# Mutating an antibody Fv against an Acinetobacter DUF5666 protein

A glutamate in a loop of the target, a DUF5666 domain-containing protein from Acinetobacter, stood out in the binding site: both chains of the starting antibody Fv converged on it.

Target sequence: MKFLNLLAVISMLSMSSAYAATLNVKMKKNTQWGEESAQLVTDKGLISIYALELTKKQANDLNTLKKGNCVQIKAKDQTLEKSEGVISIMEFESAKTVKCK

Starting Fv: VH: QVQLVQSGAEVKKPGSSVKVSCKASGYTFSRSAISWVRQAPGQGLEYLGYIIVSIDLTNYNEKFKGRVTITADKSTSTAYMELSSLRSEDTAVYYCARAMRGDDFFRGPDVWGQGTMVTVSS VL: DVVMTQSPLSLPVTLGQPASISCRSSQSQQESEFIVIFNWFQQRPGQSPRRLIYKISNRDSGVPDRFSGSGSGTDFTLKISRVEAEDVGVYYCMQQVASKVTFGQGTKLEIK

Here is the predicted structure of the unmutated complex.
Amino acid sequence: MKFLNLLAVISMLSMSSAYAATLNVKMKKNTQWGEESAQLVTDKGLISIYALELTKKQANDLNTLKKGNCVQIKAKDQTLEKSEGVISIMEFESAKTVKCK
Amino acid sequence: QVQLVQSGAEVKKPGSSVKVSCKASGYTFSRSAISWVRQAPGQGLEYLGYIIVSIDLTNYNEKFKGRVTITADKSTSTAYMELSSLRSEDTAVYYCARAMRGDDFFRGPDVWGQGTMVTVSS
Amino acid sequence: DVVMTQSPLSLPVTLGQPASISCRSSQSQQESEFIVIFNWFQQRPGQSPRRLIYKISNRDSGVPDRFSGSGSGTDFTLKISRVEAEDVGVYYCMQQVASKVTFGQGTKLEIK
Repeated sequence: MKFLNLLAVISMLSMSSAYAATLNVKMKKNTQWGEESAQLVTDKGLISIYALELTKKQANDLNTLKKGNCVQIKAKDQTLEKSEGVISIMEFESAKTVKCK
Repeated sequence: QVQLVQSGAEVKKPGSSVKVSCKASGYTFSRSAISWVRQAPGQGLEYLGYIIVSIDLTNYNEKFKGRVTITADKSTSTAYMELSSLRSEDTAVYYCARAMRGDDFFRGPDVWGQGTMVTVSS
Repeated sequence: DVVMTQSPLSLPVTLGQPASISCRSSQSQQESEFIVIFNWFQQRPGQSPRRLIYKISNRDSGVPDRFSGSGSGTDFTLKISRVEAEDVGVYYCMQQVASKVTFGQGTKLEIK
């Protein structure tokens, strides 16, 4: 078993460091896209969402997110990558603007 | 066997357009991204842009914005790149390449088409 | 604009000897707000490019272990521990940050 990121401390006990989650974040920039990901720069760090299996609704929901929005993100997984403080989401479910607290 | 097969060579006059096709086989086309890259004779690789097929999301190299259009037809598993207002500097081999899900992401394109020579001459 | 500078541009190597190719990015990977992808591609004479190394140091399927990638920040290196005749070609580094993809100029490896 080989995790080369910061999950090494936890993953010595388990490979399943990814977990289903609800994340509440504040956007620092509008959503950006690469070939394989949507990238959300947030107050809790960079969130990278795998893009190649998104639905059009999911992509639209992500595209509506703007700097300053408070957002609830639901996913079936997440992992924190050691070298960059990145939260990676392979199984994205939804994103929704919510009231900022 | 994953393949990207591109349309044949084209000779074009300045000011015209060219549309290059890239037909995918051996995998689920709708779950991939298709990138387009060109190479002028004796020169290096230059990125044009990409499409995320499932969501029809495109992004283009700013150098070509306004002249390049990338599309995909899921029913034929074919991506297209159209370059308009051609000039002699656009003479190049044009490649398509795919990115697809692996065990993690951020891998970039893995399978490349054979290339399509586009010659622009008066 | 991101500029990727490769060195050397021409690399004649004796068969069986090591080779090293450098790539410098004008944009630091550690200071990027976005995910930075860094890959190496090989283009043999008359062929399409192929991905050789992805995510700085991961060899692609079928790439011999004599190829290795390393680097961080702005400086990246591709090494071939023992050059073989099949290694002749042009090697390109590539960086992607968000939607911006940039290739280096290429390094032509030849057997002398």

That glutamate, target E35, formed hydrogen bonds with heavy-chain S35 and Y47, while its neighbour E36 bonded to the backbone of CDR-H3. Residues are numbered sequentially along each chain, not by an antibody scheme. All structures and outcomes here were computed, not measured. Each mutant was built on the running best and compared with it.

## Heavy-chain Y50K and D104F, light-chain Q96N

Together, heavy-chain Y50K and D104F and light-chain Q96N probably impaired binding severely. In CDR-H2, the tyrosine had hydrogen-bonded to the backbone of target W33 and G34; lysine kept only the packing against E35. Light-chain N96 gained a hydrogen bond to target E35, and heavy-chain position 104 made no lasting contact in either form. Losing the tyrosine was a plausible cause, though it was not tested alone.

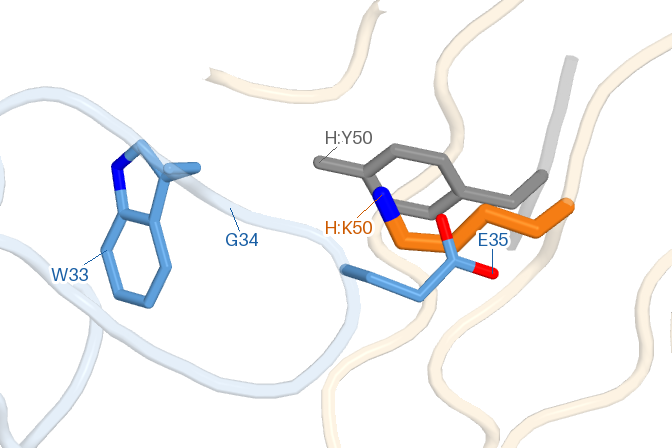
Heavy-chain Y50K, with the old side chain gray, the new one orange, and target W33, G34 and E35 blue. Here and below, any dashes link polar atoms that lie close in one sampled model; the text follows the consensus of the predictions, so the two can differ.

## Heavy-chain R31S, S54Y and F105R

When heavy-chain R31S, S54Y and F105R were applied, contact with the target was expected to weaken greatly. The original arginine had rested against target E53, the serine had bonded to the backbone of L52 and L54, and the phenylalanine had covered S48, Y50, S88 and M90. The mutant could not be placed reliably, leaving no new contacts to interpret.

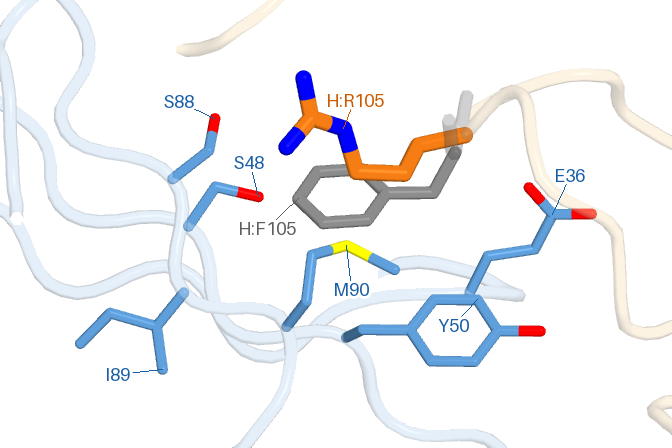
Heavy-chain F105R with target S48, Y50, S88 and M90.

## Heavy-chain R31K and M100V, light-chain A98G

With heavy-chain R31K and M100V and light-chain A98G, the target was predicted to be held more tightly. Lysine preserved the contact with target E53, while the other two positions still only grazed the target. Elsewhere, heavy-chain F105 reached target I89 and light-chain I35 reached target S48, although some other contacts disappeared. Smaller side chains may have let the loops settle, but no single mutation could be credited. This mutant became the running best.

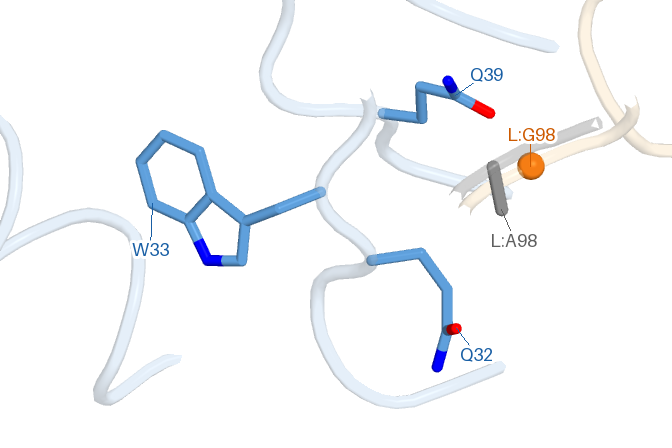
Light-chain A98G with target Q32, W33 and Q39.

## Light-chain S32F

In the presence of light-chain S32F, modelled binding appeared unaffected. This CDR-L1 serine had made no stable contact, and phenylalanine merely brushed target L46, presumably burying too little surface to matter. The mutation was not kept.

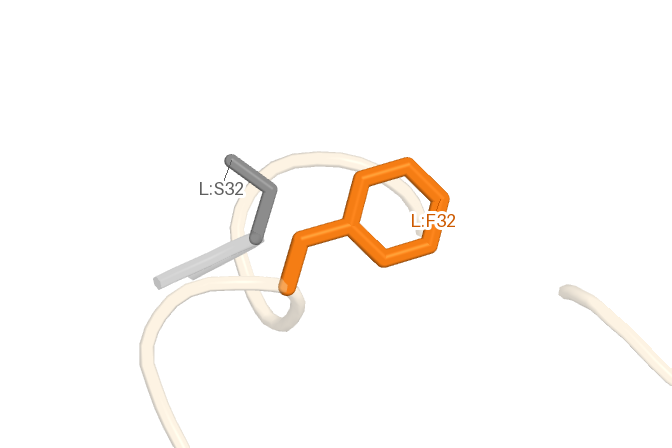
Light-chain S32F, with no target residue near enough to draw.

## Light-chain Q96R

For light-chain Q96R, predicted binding was far lower. The CDR-L3 glutamine had lightly touched target G34 and E35, and arginine formed a salt bridge with E35, which on its face did not explain the result. Heavy-chain F105 did lose target I89. Perhaps fitting a long, charged side chain beside an already surrounded glutamate cost more than the pairing returned.

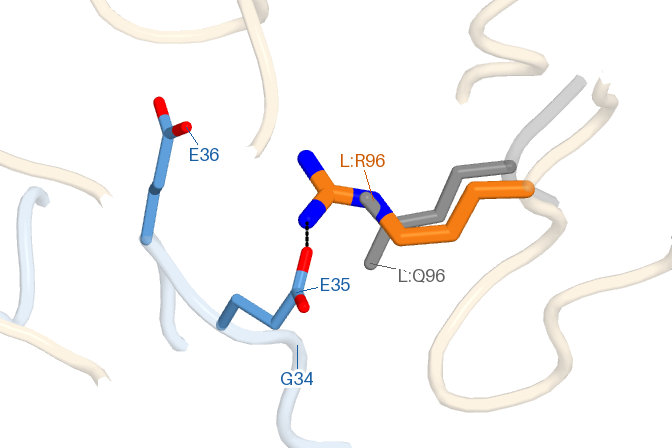
Light-chain Q96R with target G34, E35 and E36.

## Heavy-chain S54F and V100I, light-chain I35W

Combining heavy-chain S54F and V100I with light-chain I35W probably did great harm to binding. Phenylalanine, lacking a hydroxyl, traded the serine's hydrogen bonds to the target backbone for packing against L54 and T55. Tryptophan gained a backbone hydrogen bond to target Q39 and contact with E84, but lost the isoleucine's packing against Q39, L46 and S48. Heavy-chain position 100 stayed marginal. Either new ring may have been too bulky.

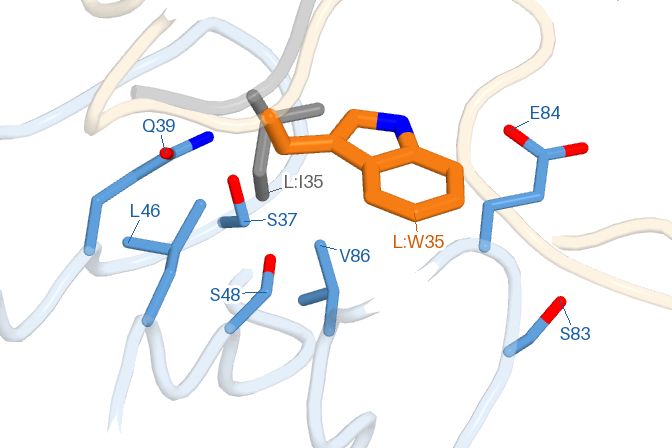
Light-chain I35W with target Q39, L46, S48, E84 and V86.

## Heavy-chain V100G and P109M, light-chain E33D

When heavy-chain V100G and P109M and light-chain E33D were applied, binding was expected to weaken. The shorter aspartate still touched target K29 but lost the salt bridge. Both CDR-H3 positions only skimmed the target before and after, although adding glycine and removing proline could have loosened the loop. Heavy-chain I55 and D56 also let go of target K56.

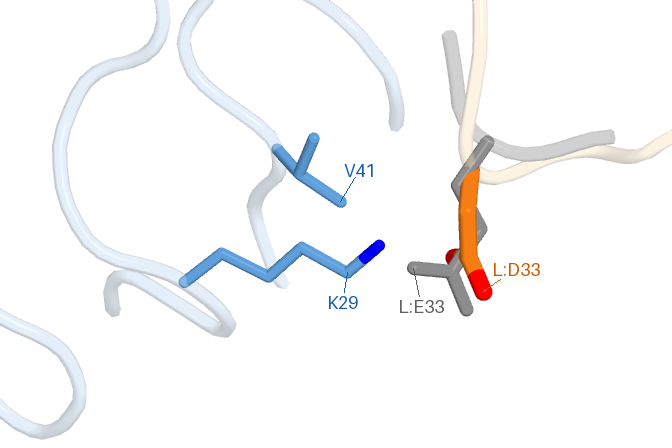
Light-chain E33D with target K29 and V41.

## Heavy-chain R101I

With heavy-chain R101I, the target was predicted to be held much more weakly. This CDR-H3 arginine had lain along target Y50 and M90, bonded to Y50 through its backbone, and paired with E53 and E91. Isoleucine packed only against target E36 and Y50, and CDR-H2 lost contacts too. A short, branched side chain apparently could not replace arginine's combination of reach and charge.

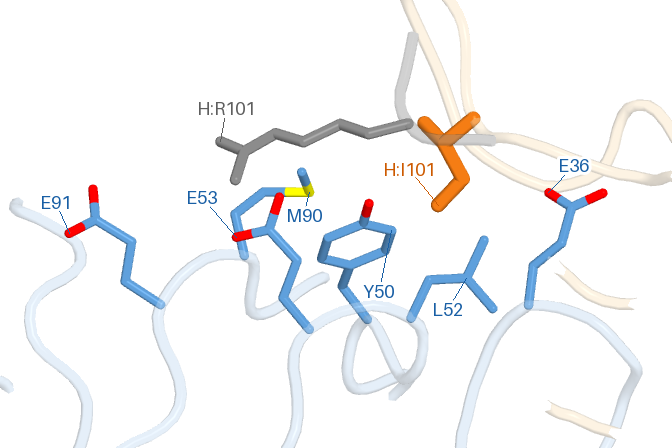
Heavy-chain R101I with target Y50, E53, M90 and E91.

## Heavy-chain I55Y, R101L and F105L

In the presence of heavy-chain I55Y, R101L and F105L, computed binding appeared greatly diminished. The isoleucine had nestled among target W33, L54, K56 and A59, while the arginine and phenylalanine had shared the patch around M90. No trustworthy arrangement of the complex emerged, so the damage could not be traced to one position.

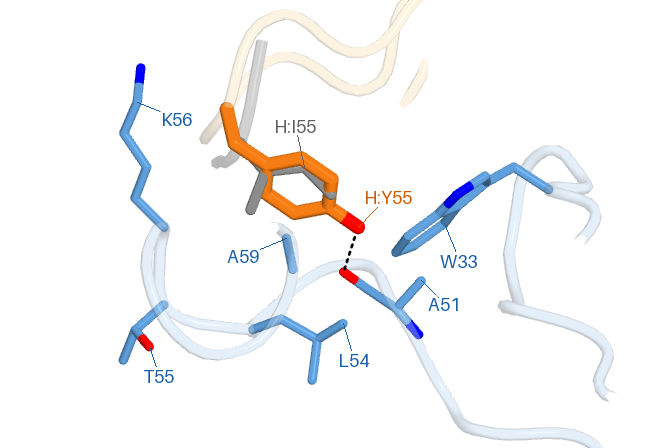
Heavy-chain I55Y with target W33, L54, K56 and A59.

## Heavy-chain N59F

For heavy-chain N59F, predicted binding was lower. The CDR-H2 asparagine had scarcely reached target W33, and phenylalanine packed against it. However, heavy-chain D56, F105 and R107 lost contacts with target K56, I89 and E36, respectively. The local gain may have come at the expense of the wider fit.

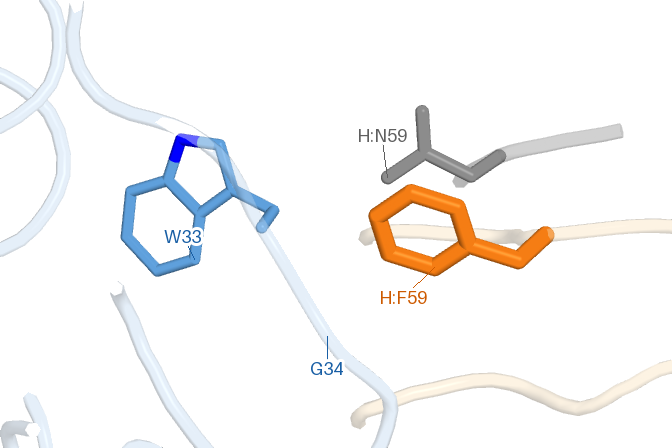
Heavy-chain N59F with target W33 and G34.

## Heavy-chain R107H

Heavy-chain R107H probably made no real difference to binding. Both residues bonded to target E36 through their backbone, which likely explained why the side chain could change. The running best retained arginine.

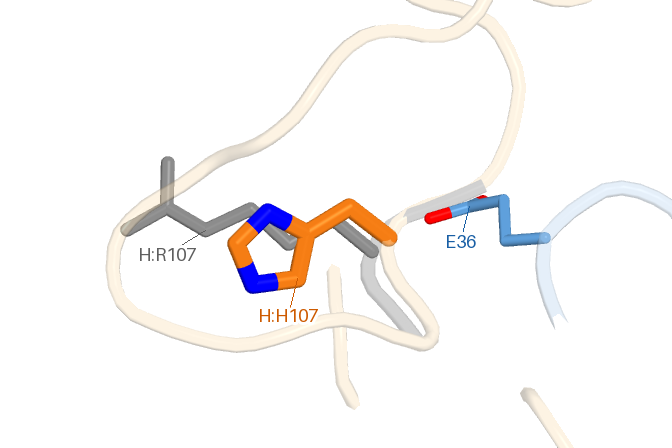
Heavy-chain R107H with target E36.

## Heavy-chain N59W and F105Y, light-chain Q96R

When heavy-chain N59W and F105Y and light-chain Q96R were applied, binding was expected to weaken sharply. Tryptophan lost the asparagine's faint contact with target W33. Tyrosine touched target S48 and S88, where phenylalanine had covered S88, I89 and M90. The arginine formed no salt bridge this time, and its earlier result alone made it a likely contributor.

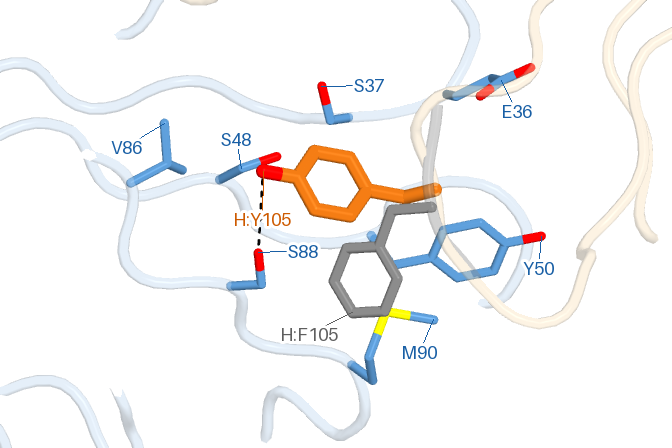
Heavy-chain F105Y with target S48, S88 and M90.

## Heavy-chain F106K, light-chain E31Q and K55R

With heavy-chain F106K and light-chain E31Q and K55R, the target was predicted to be held about equally tightly. The new lysine gave up the phenylalanine's packing against target S37 and S48 and just grazed E84. Neither light-chain position made much contact before or after. Unless the mutations offset each other, that ring had contributed little. None was carried forward.

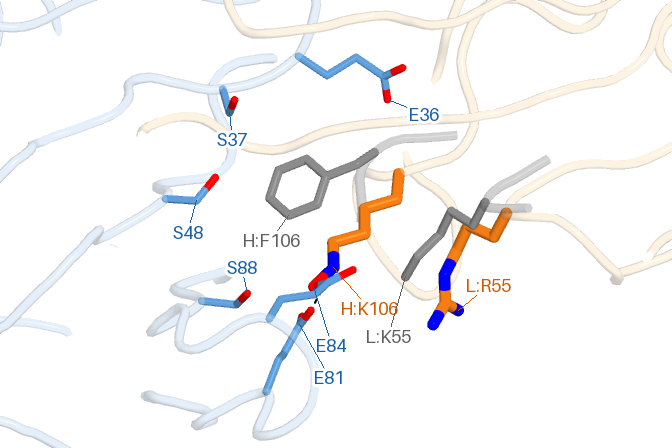
Heavy-chain F106K and light-chain K55R with target S37, S48, E81 and E84.

## Heavy-chain F106N

In the presence of heavy-chain F106N, modelled binding appeared greatly enhanced. Where phenylalanine had only leaned on target S37 and S48, asparagine hydrogen-bonded to both, and its backbone bonded to E36. Neighbouring heavy-chain F105 now packed against the two serines. A small amide seemingly suited these hydroxyls better than a ring or a long lysine.

Heavy-chain R101 lost its salt bridges and its hydrogen bond to target Y50, while heavy-chain K31 paired with target E53. This mutant became the running best.

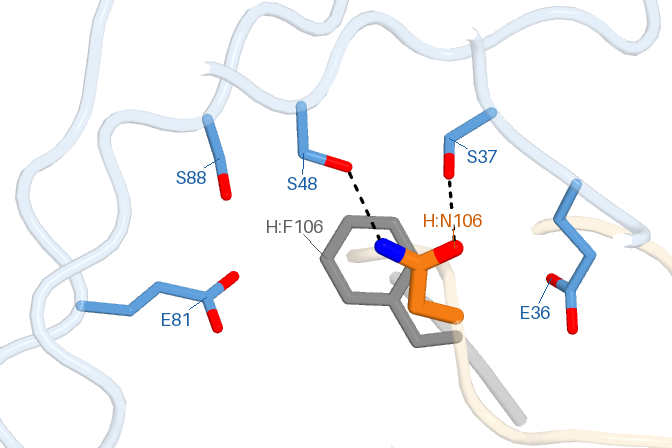
Heavy-chain F106N with target E36, S37 and S48.

## Light-chain E33D

For light-chain E33D alone, predicted binding was steady. Shortening the acid again broke the salt bridge to target K29, suggesting that this pair mattered little. The earlier loss with E33D thus more likely arose from the accompanying heavy-chain mutations, although the background had since changed. Glutamate was retained.

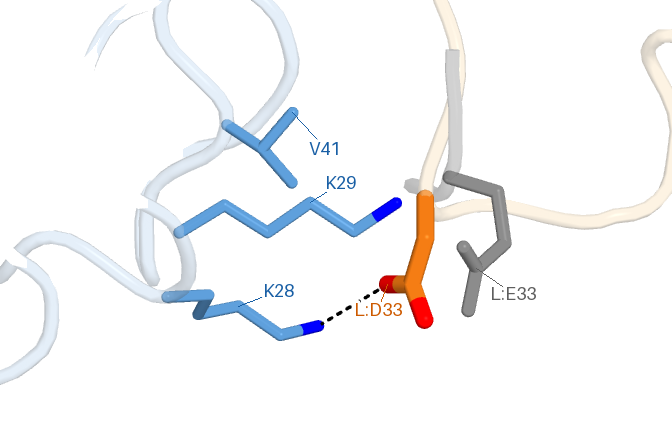
Light-chain E33D with target K28, K29 and V41.

## Heavy-chain S32I, A33I and S54F

Heavy-chain S32I, A33I and S54F together probably impaired binding severely. All three small residues had lain by target L52, with heavy-chain S54 bonding to its backbone. The enlarged side chains may have crowded this surface, but the mutant's placement was too uncertain to show it.

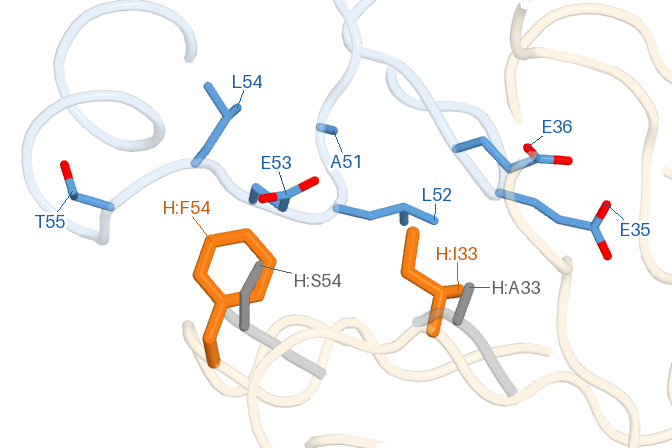
Heavy-chain S54F and A33I, laid onto the earlier design's pose, with target E35, L52 and L54.

## The final design

The best design overall carried heavy-chain R31K, M100V and F106N and light-chain A98G. It was predicted to bind far better than the start, with a confidently modelled interface.

Final Fv: VH: QVQLVQSGAEVKKPGSSVKVSCKASGYTFSKSAISWVRQAPGQGLEYLGYIIVSIDLTNYNEKFKGRVTITADKSTSTAYMELSSLRSEDTAVYYCARAVRGDDFNRGPDVWGQGTMVTVSS VL: DVVMTQSPLSLPVTLGQPASISCRSSQSQQESEFIVIFNWFQQRPGQSPRRLIYKISNRDSGVPDRFSGSGSGTDFTLKISRVEAEDVGVYYCMQQVGSKVTFGQGTKLEIK

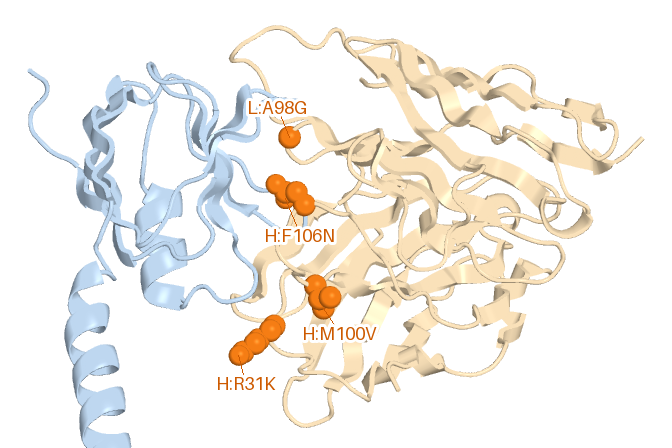
The final complex, with the target pale blue, the binder pale orange, and side chains that differ from the start as orange spheres.

## What this target wanted from a binder

The predictions favored neutral hydrogen-bonding partners around the target's acidic loop. Heavy-chain S35 and Y47 and light-chain Q96 held target E35, the backbone of heavy-chain residues 106 to 108 held target E36, and heavy-chain Y50 bonded to the loop's backbone. The clearest single gain came from a small amide at heavy-chain 106, facing target S37 and S48.

Around this polar centre, the favored design kept a long arginine at heavy-chain 101 and phenylalanine at 105, both against target Y50 and M90. It also kept isoleucines for packing at heavy-chain 55 and light-chain 35, and a small hydroxyl at heavy-chain 54. Of these, only the arginine was tested alone.

The predictions argued against arginine at light-chain 96, isoleucine at heavy-chain 101, and aromatic rings at heavy-chain 59 or, on evidence from combined mutants only, 54. Overall, they favored side chains matched to the local space and polarity over added bulk or salt bridges for their own sake.